# Shaping an antibody against the FGD2 PH domain

A lone tyrosine sits on a strand of this binding site, on a surface otherwise rich in arginines and small hydrophobic patches. The target is the PH domain of mouse FYVE, RhoGEF and PH domain-containing protein 2 (FGD2), and the binder is an antibody Fv.

Target sequence: TLLREGPVLKISFRRSDPMERYLVLFNNMLLYCVPRVLQVGAQFQVRTRIDVAGMKVRELTDAEFPHSFLVSGKQRTLELQARSRDEMVSWMQACQAAID

Starting design: VH: QVQLQESGPGLVKPSETLSLTCSVSGAYIFPFLAIWIRQPAGKGLEWIGRFHTFRRPKYNPSLRSRVTMSVDTSKNQFSLKLTSVTAADTAVYYCAREFSFDDTTSVIVYWGQGTLVTVSS VL: DIQMTQSPATLSASVGDRVSITCRASQSISDYLAWYQQKPGKAPKLLIYKASNLLSGVPSRFSGSGSGSEFTLTISSLQPDDFAIYYCQQDLIYPLTFGQGTKVEIK

Computed backbone of the complex, before any changes:
């Protein structure tokens, strides 16, 4: 069951430049997607699947990176940034609801 | 597909401010990041800077005192202002965006068509 | 700032020739180097990223090699569509910097 989808930013450690990504949350998995370089077929490609089983989510408090949150799972840990605090909270609540 | 379009006056008088706008379109594209690059006639490419909504802008040190970048997220538009222009600022100006090939590699992939700005009295 | 130096400035060659363009960085940039092609009146077009990765849709006659501070763009069999100006660009640190360009002329 699809619970939420939408764009997020991925924080890069090399230049601290954010990278555009897209999340798709189902009741049992979270898909971490990237846009395609050349637009052929689907606009997004799944890069990582994170099982909701064992997944954790928490807010990251950082003066340089507002509206940031962490999603940790067996497959990967993602440091993400939303467009606003309200959007961050909405993502975190949706992820926590799927975990529960 | 990401599409970028520069707009603004093609002629600017010396000592005045050059102002350009970049309109971004395409499905699922954030209006958070823009890069400006210029190319004087018969010369190479010069990175002017990078704007991001939630980061401090990064500007080429050679231009930093004269450059301001901004965004209007409601219109998916980015702006460049360059103050106190001289003939040396005559160039084709491009807006551009990066693509992230992995979590450590971002490379400029999407370019506008470019707009010529001439600084002349 | 990292200075990028290309050679040669101009390269004249015949259709079918194998040609190479060299790019040197003033300090190591690992493999954070891109190659662009620019035709008159057009924006640059990405050919190769991360020194050796060919962008989808770019003809396979283009290849890139090198790491550290020395890089090469090679066209294995020059075609009429390939005469243009080629630029290297480092993407390791800001300010992003480009080589001065290499003009490839057919004939």

Every structure and outcome here is a computational prediction, and none comes from an assay. Binder residues are marked HC for the heavy chain or LC for the light chain, and unmarked residues belong to the target. Numbering runs sequentially along each chain and follows no antibody scheme. Each step changes the best design so far, called the working design, and is compared with it.

## Step 1: HC P31L/F32L

The short version for HC P31L/F32L: much better predicted binding. The starting design has no reliable placement on the target, so there are no old contacts to compare. Now HC L31, in CDR-H1, rests against target P7 and E20, while HC L32 makes no lasting contact. Removing a proline may let the loop settle against the strands, but the two changes cannot be credited separately. Both enter the working design.

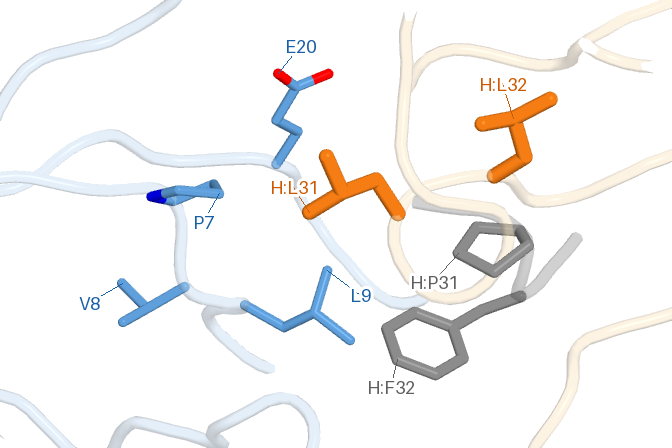
HC P31L/F32L near target P7, V8, L9 and E20, with the old binder laid onto the new pose, old side chains in gray, new ones in orange and target residues in blue. In every panel, a dashed line is a polar contact in that particular model; the description keeps to bonds found in a majority of the models.

## Step 2: HC T104D

Given HC T104D, the variant is expected to roughly equal the working design in binding. This CDR-H3 threonine only grazes target R14, and the aspartate makes a backbone hydrogen bond to it. An acid beside an arginine looks attractive, but no salt bridge forms, which may be why little is gained. The threonine stays.

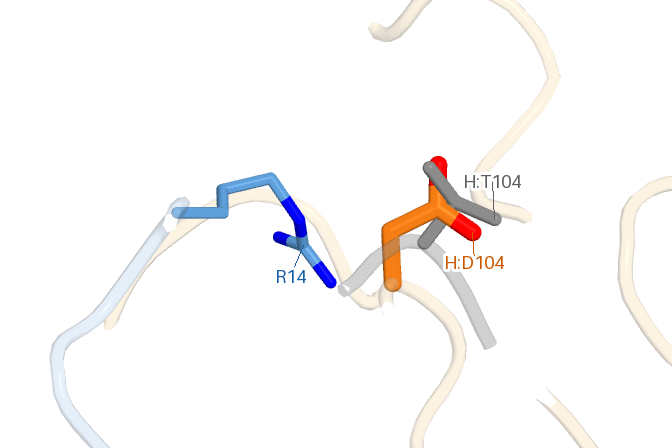
HC T104D beside target R14, with the old binder laid onto the new pose.

## Step 3: LC Y94F

LC Y94F on the target is predicted to be a wash. Either ring at this CDR-L3 position lies against target R15, which suggests that the tyrosine's hydroxyl adds little at this stage. Elsewhere, HC Y28 reaches target P7, while HC R50 comes near the similarly charged target R15. The change is not kept.

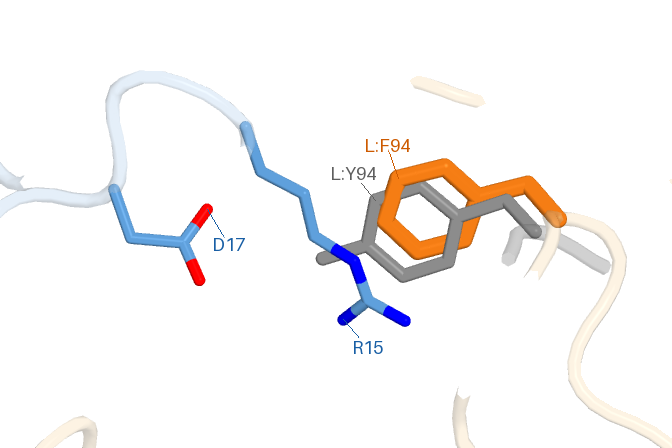
LC Y94F with target R15 and D17.

## Step 4: LC Y49D

Assessed for binding, the LC Y49D variant is predicted to hold the target more strongly than the working design. Neither residue at this framework position keeps a contact with the target, so direct contacts do not explain the gain.

The effect may be indirect: HC F54 trades target P66 for L9, HC F99 meets target V34, and HC D103 settles against target Y32, the site's lone tyrosine. The change is carried forward.

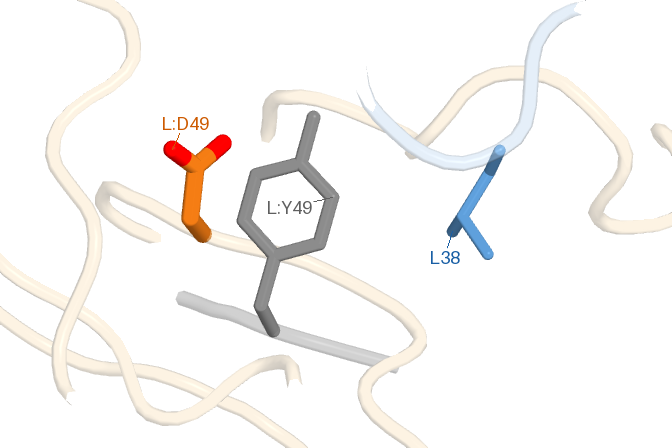
LC Y49D with target L38.

## Step 5: HC D103W

Applied to this binder, HC D103W is predicted to be highly detrimental to binding. The CDR-H3 aspartate forms salt bridges with target R21, R47 and R76, hydrogen-bonds to Y32, and fits against Y32 and R47. Tryptophan merely brushes R47, and the binder shifts, losing CDR-H1 and CDR-H2 contacts too. A bulky neutral ring presumably cannot replace a compact negative charge among clustered arginines. The aspartate stays.

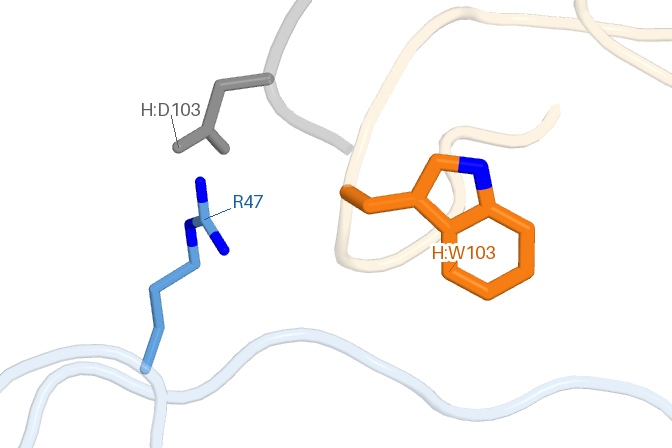
HC D103W near target R47, with the old binder laid onto the new pose.

## Step 6: LC D91E

Compared with the working design, LC D91E produces looser predicted binding. The CDR-L3 aspartate holds target loop residues R14 and R15 through salt bridges and backbone hydrogen bonds. Glutamate keeps only the backbone bond to R15. Since the charge is unchanged, the likely problem is geometry, with the extra methylene carrying the carboxylate out of position. The change is dropped.

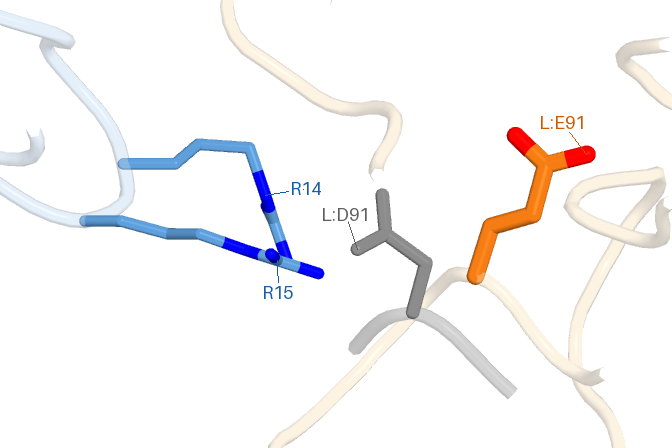
LC D91E with target R14 and R15.

## Step 7: HC F30W

For HC F30W, the short version is better predicted binding. In CDR-H1, phenylalanine leans only on target R83, whereas tryptophan spreads across P7, L9, A82 and R83. HC Y28 gives up its own contact with target R83, but the larger ring's coverage of this mostly nonpolar patch appears to outweigh that. The tryptophan joins the working design.

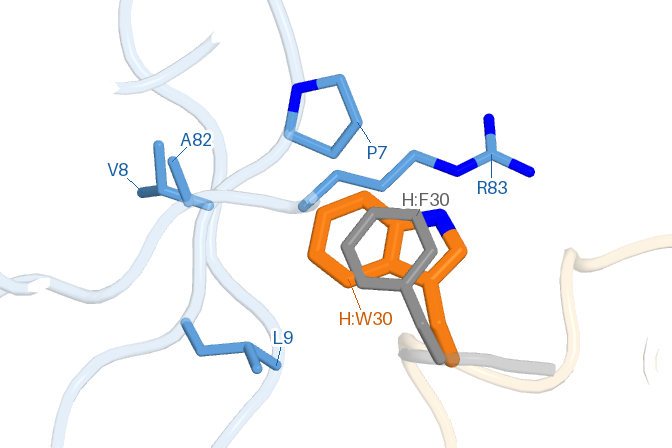
HC F30W with target P7, V8, L9, A82 and R83.

## Step 8: HC L33P/T105Y

With HC L33P/T105Y, the variant is expected to fall far short of the working design in binding. HC L33 in CDR-H1 lies against target D17, and proline loses that contact. At HC position 105 in CDR-H3, tyrosine only skims target R14, as threonine does.

LC D91 also loses its backbone bond to target R15, and LC Y94 leaves target D17. Proline restricts the backbone and may distort its surroundings, though the tyrosine could share the blame. Neither is kept.

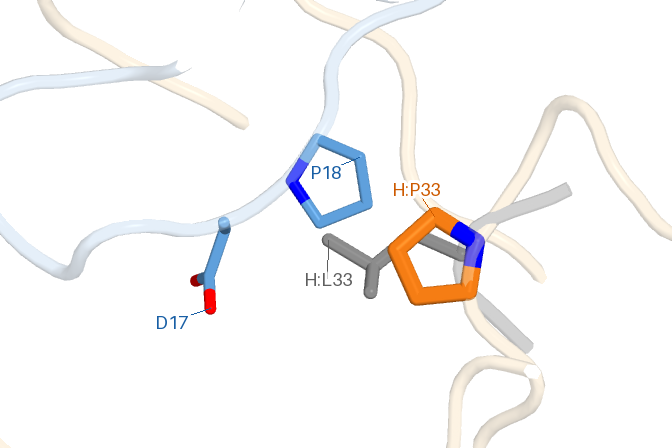
HC L33P with target D17 and P18.

## Step 9: HC L33W/H52W

HC L33W/H52W on the target is a predicted impairment, and a large one. HC W33 touches target L9 and P18 in place of D17. In CDR-H2, HC W52 keeps the histidine's contact with target P18 and adds I11 and F65.

Meanwhile, HC L31 loses target P7 and E20, and HC F54 loses target L9. The two large rings may be crowding out well-placed neighbors, so always read new contacts alongside lost ones. The pair is discarded.

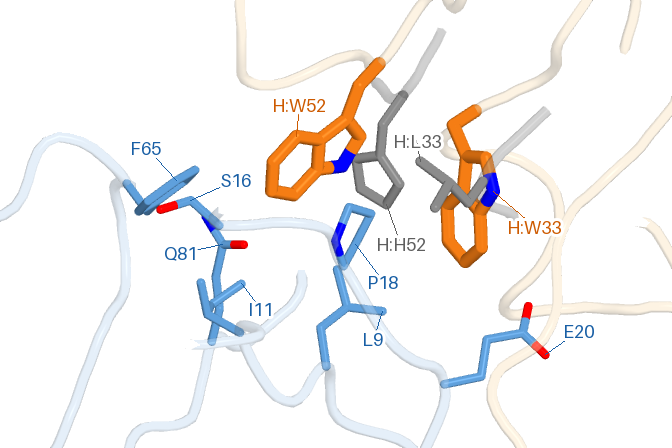
HC L33W/H52W with target L9, I11, S16, P18, E20, F65 and Q81.

## Step 10: HC W30F/LC D91S

The HC W30F/LC D91S variant is computed to bind less strongly than the working design. Returning to HC F30 gives up target P7 while retaining L9, A82 and R83. LC S91 keeps the backbone bonds to target R14 and R15 but, being neutral, loses the salt bridges. Steps 6 and 7 suggest that both changes could cost something, though their shares are unknown. HC W30 and LC D91 remain.

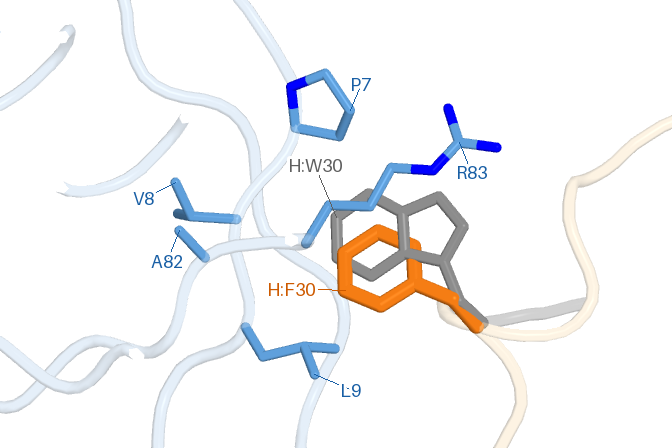
HC W30F with target P7, V8, L9, A82 and R83.

## Step 11: HC F54W/S100R

HC F54W/S100R is predicted to be severely detrimental to binding. In CDR-H2, HC W54 retains the phenylalanine's contacts with target L9, H67, Q81 and R83 and adds P66. In CDR-H3, HC R100 still touches target M19 and gains a salt bridge to D17, but it loses the serine's hydrogen bonds to R21 and brings positive charge near R14 and R15.

HC D103 also loses its salt bridge to target R21 and its hydrogen bond to Y32. Repulsion and a disturbed CDR-H3 are plausible causes, but neither change is tested alone. Both are dropped.

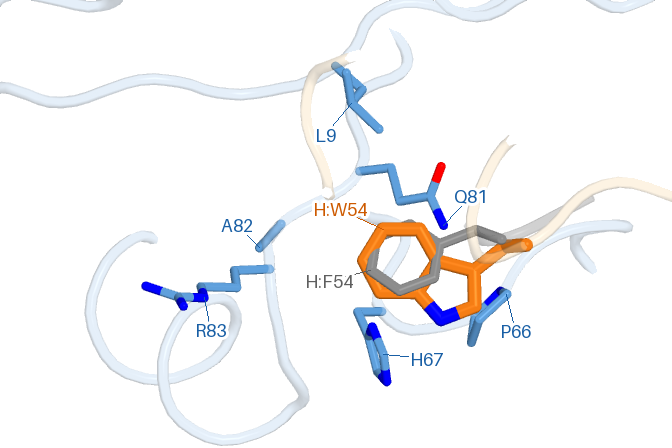
HC F54W with target L9, P66, H67, Q81, A82 and R83.

## Step 12: HC F54G

Set against the working design, HC F54G gives looser modelled binding. The phenylalanine covers target L9, H67, Q81 and R83, and glycine, with no side chain, holds none of them. Neighboring HC R55 also loses its hydrogen bond to the backbone of target S16. The ring probably both fills this surface and steadies CDR-H2, and it stays.

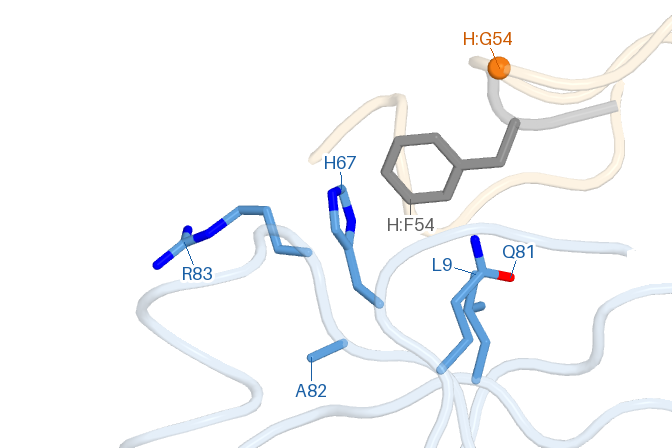
HC F54G with target L9, H67, Q81, A82 and R83.

## Step 13: HC Y110L/LC L92M

In short, the HC Y110L/LC L92M variant is predicted to bind better than the working design. HC Y110 in CDR-H3 touches target V37, while the leucine has no persistent partner on the target. In CDR-L3, LC M92 makes the same backbone hydrogen bond to target R14 as LC L92.

Elsewhere, HC V109 leaves target V37, and HC D102 loses its backbone bond to target R21. These losses do not account for an improvement, and neither change can be singled out. Both are carried forward.

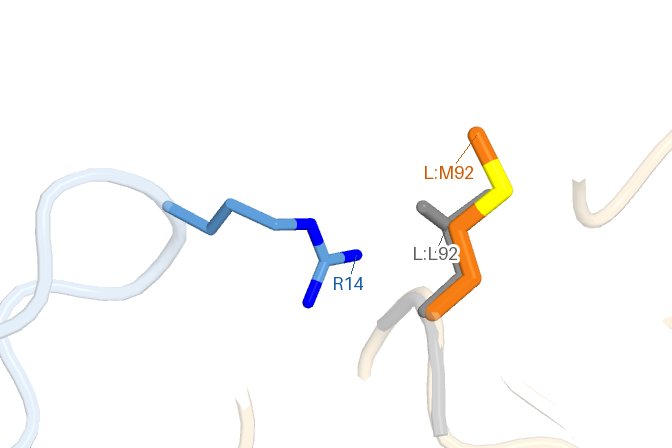
LC L92M beside target R14.

## Step 14: LC S56A

Given LC S56A, binding is expected to stay about level with the working design. The CDR-L2 serine has only a glancing contact with target Q39, and alanine has none that lasts. This position seems too peripheral for the hydroxyl to matter. The serine is retained.

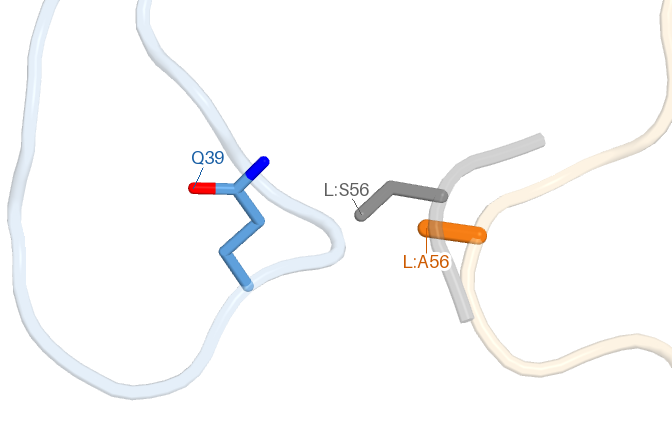
LC S56A near target Q39.

## Step 15: HC S100P

On this target, HC S100P is a predicted impairment. Serine lies against target M19 and hydrogen-bonds to R21 through both backbone and side chain. Proline touches target D17 and M19, but has neither a hydroxyl nor a backbone NH to donate.

HC F101 picks up a backbone bond to target R21, yet HC D103 loses its salt bridge there, as in step 11. The serine may therefore help organize CDR-H3 around that arginine. It stays.

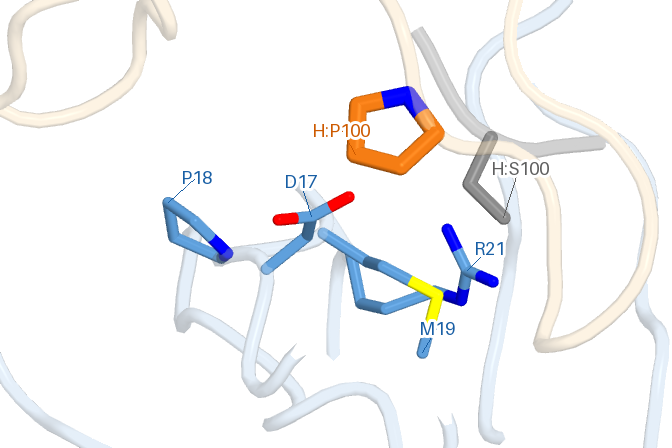
HC S100P with target D17, P18, M19 and R21.

## Step 16: LC I93S

The LC I93S variant is predicted to bind about as strongly as the working design. In CDR-L3, isoleucine just reaches target R14, and serine just reaches R15. HC E98 loses its salt bridge to target R15 with no evident net cost, a hint that salt bridges are not all equally valuable. The change is not adopted.

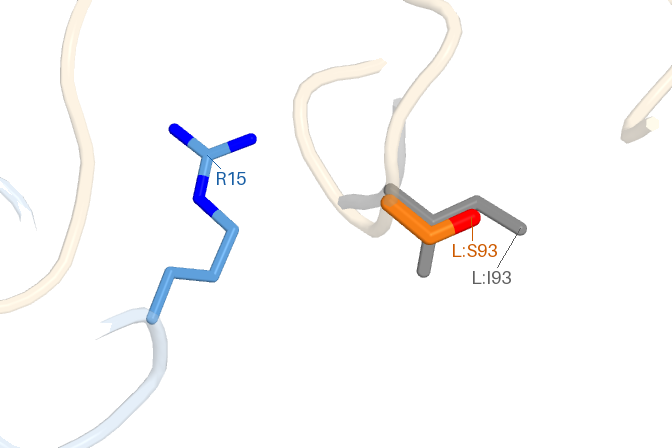
LC I93S beside target R15.

## Step 17: HC D103A

Applied to the working design, HC D103A is predicted to be detrimental to binding. Alanine gives up the salt bridges to target R21, R47 and R76 and the hydrogen bond to Y32, leaving faint contacts with S12, R14 and M19. Because alanine adds no bulk, the loss points to the carboxylate itself. The steeper fall with tryptophan in step 5 may reflect crowding on top of the missing charge. The aspartate is kept.

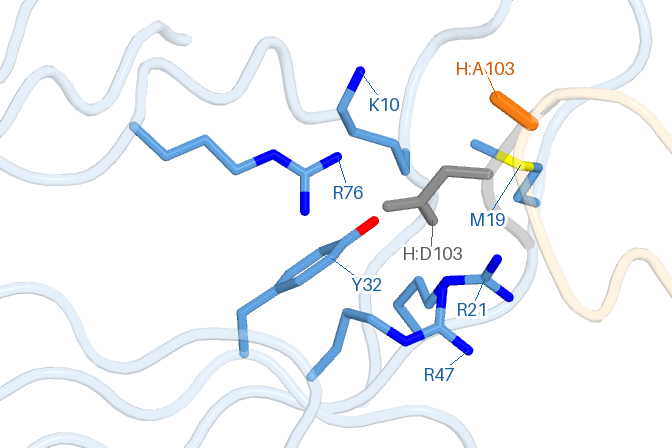
HC D103A with target K10, M19, R21, Y32, R47 and R76.

## Step 18: HC R55M

Relative to the working design, HC R55M produces looser computed binding. Methionine preserves this CDR-H2 arginine's packing against target P18 and F65, but loses its hydrogen bonds to Q81 and the S16 backbone. The arginine's polar tip thus seems useful even on a target rich in positive charge. The change is dropped.

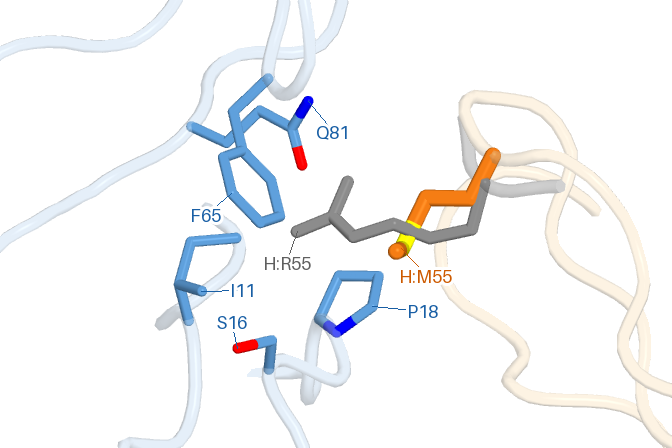
HC R55M with target I11, S16, P18, F65 and Q81.

## The final design

The best design overall is the one from step 13, carrying HC F30W/P31L/F32L/Y110L and LC Y49D/L92M. It is predicted to bind far better than the start, and its interface is modelled with confidence.

Final sequence: VH: QVQLQESGPGLVKPSETLSLTCSVSGAYIWLLLAIWIRQPAGKGLEWIGRFHTFRRPKYNPSLRSRVTMSVDTSKNQFSLKLTSVTAADTAVYYCAREFSFDDTTSVIVLWGQGTLVTVSS VL: DIQMTQSPATLSASVGDRVSITCRASQSISDYLAWYQQKPGKAPKLLIDKASNLLSGVPSRFSGSGSGSEFTLTISSLQPDDFAIYYCQQDMIYPLTFGQGTKVEIK

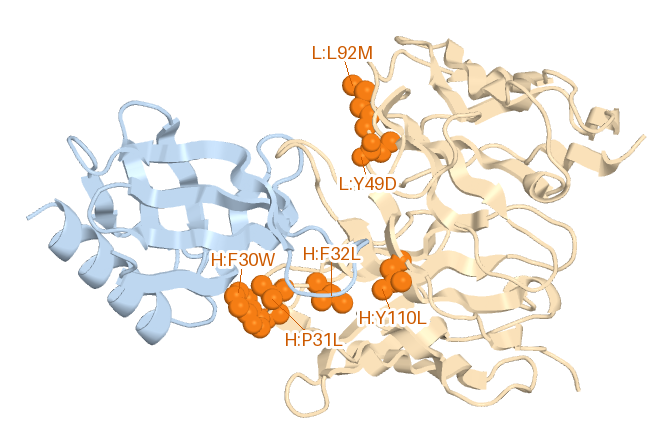
The whole final complex, with the target in pale blue, the binder in pale orange and the side chains that differ from the start as orange spheres.

## What this target wants from a binder

The predictions favor short acids placed precisely against the target's arginines. HC D103 serves target R21, R47 and R76 together with Y32, while LC D91 serves the target's R14 and R15 loop, where even glutamate does worse. Near target R21, they favor a small hydrogen-bonding residue, HC S100.

Around target P7, L9 and R83, the preference is for hydrophobic cover from HC W30, HC L31 and HC F54. HC R55 adds a long side chain that both lies on target P18 and F65 and donates hydrogen bonds. LC Y49D and the HC Y110L/LC L92M pair are also favored, though their direct contacts do not say why.

The predictions argue against removing either key aspartate, stripping the ring from HC F54 or the polar tip from HC R55, and replacing HC S100 with proline. With less certainty, because the changes come in pairs, they also discourage proline at HC position 33, tryptophans at both HC 33 and HC 52, and an arginine at HC 100 facing target R14 and R15.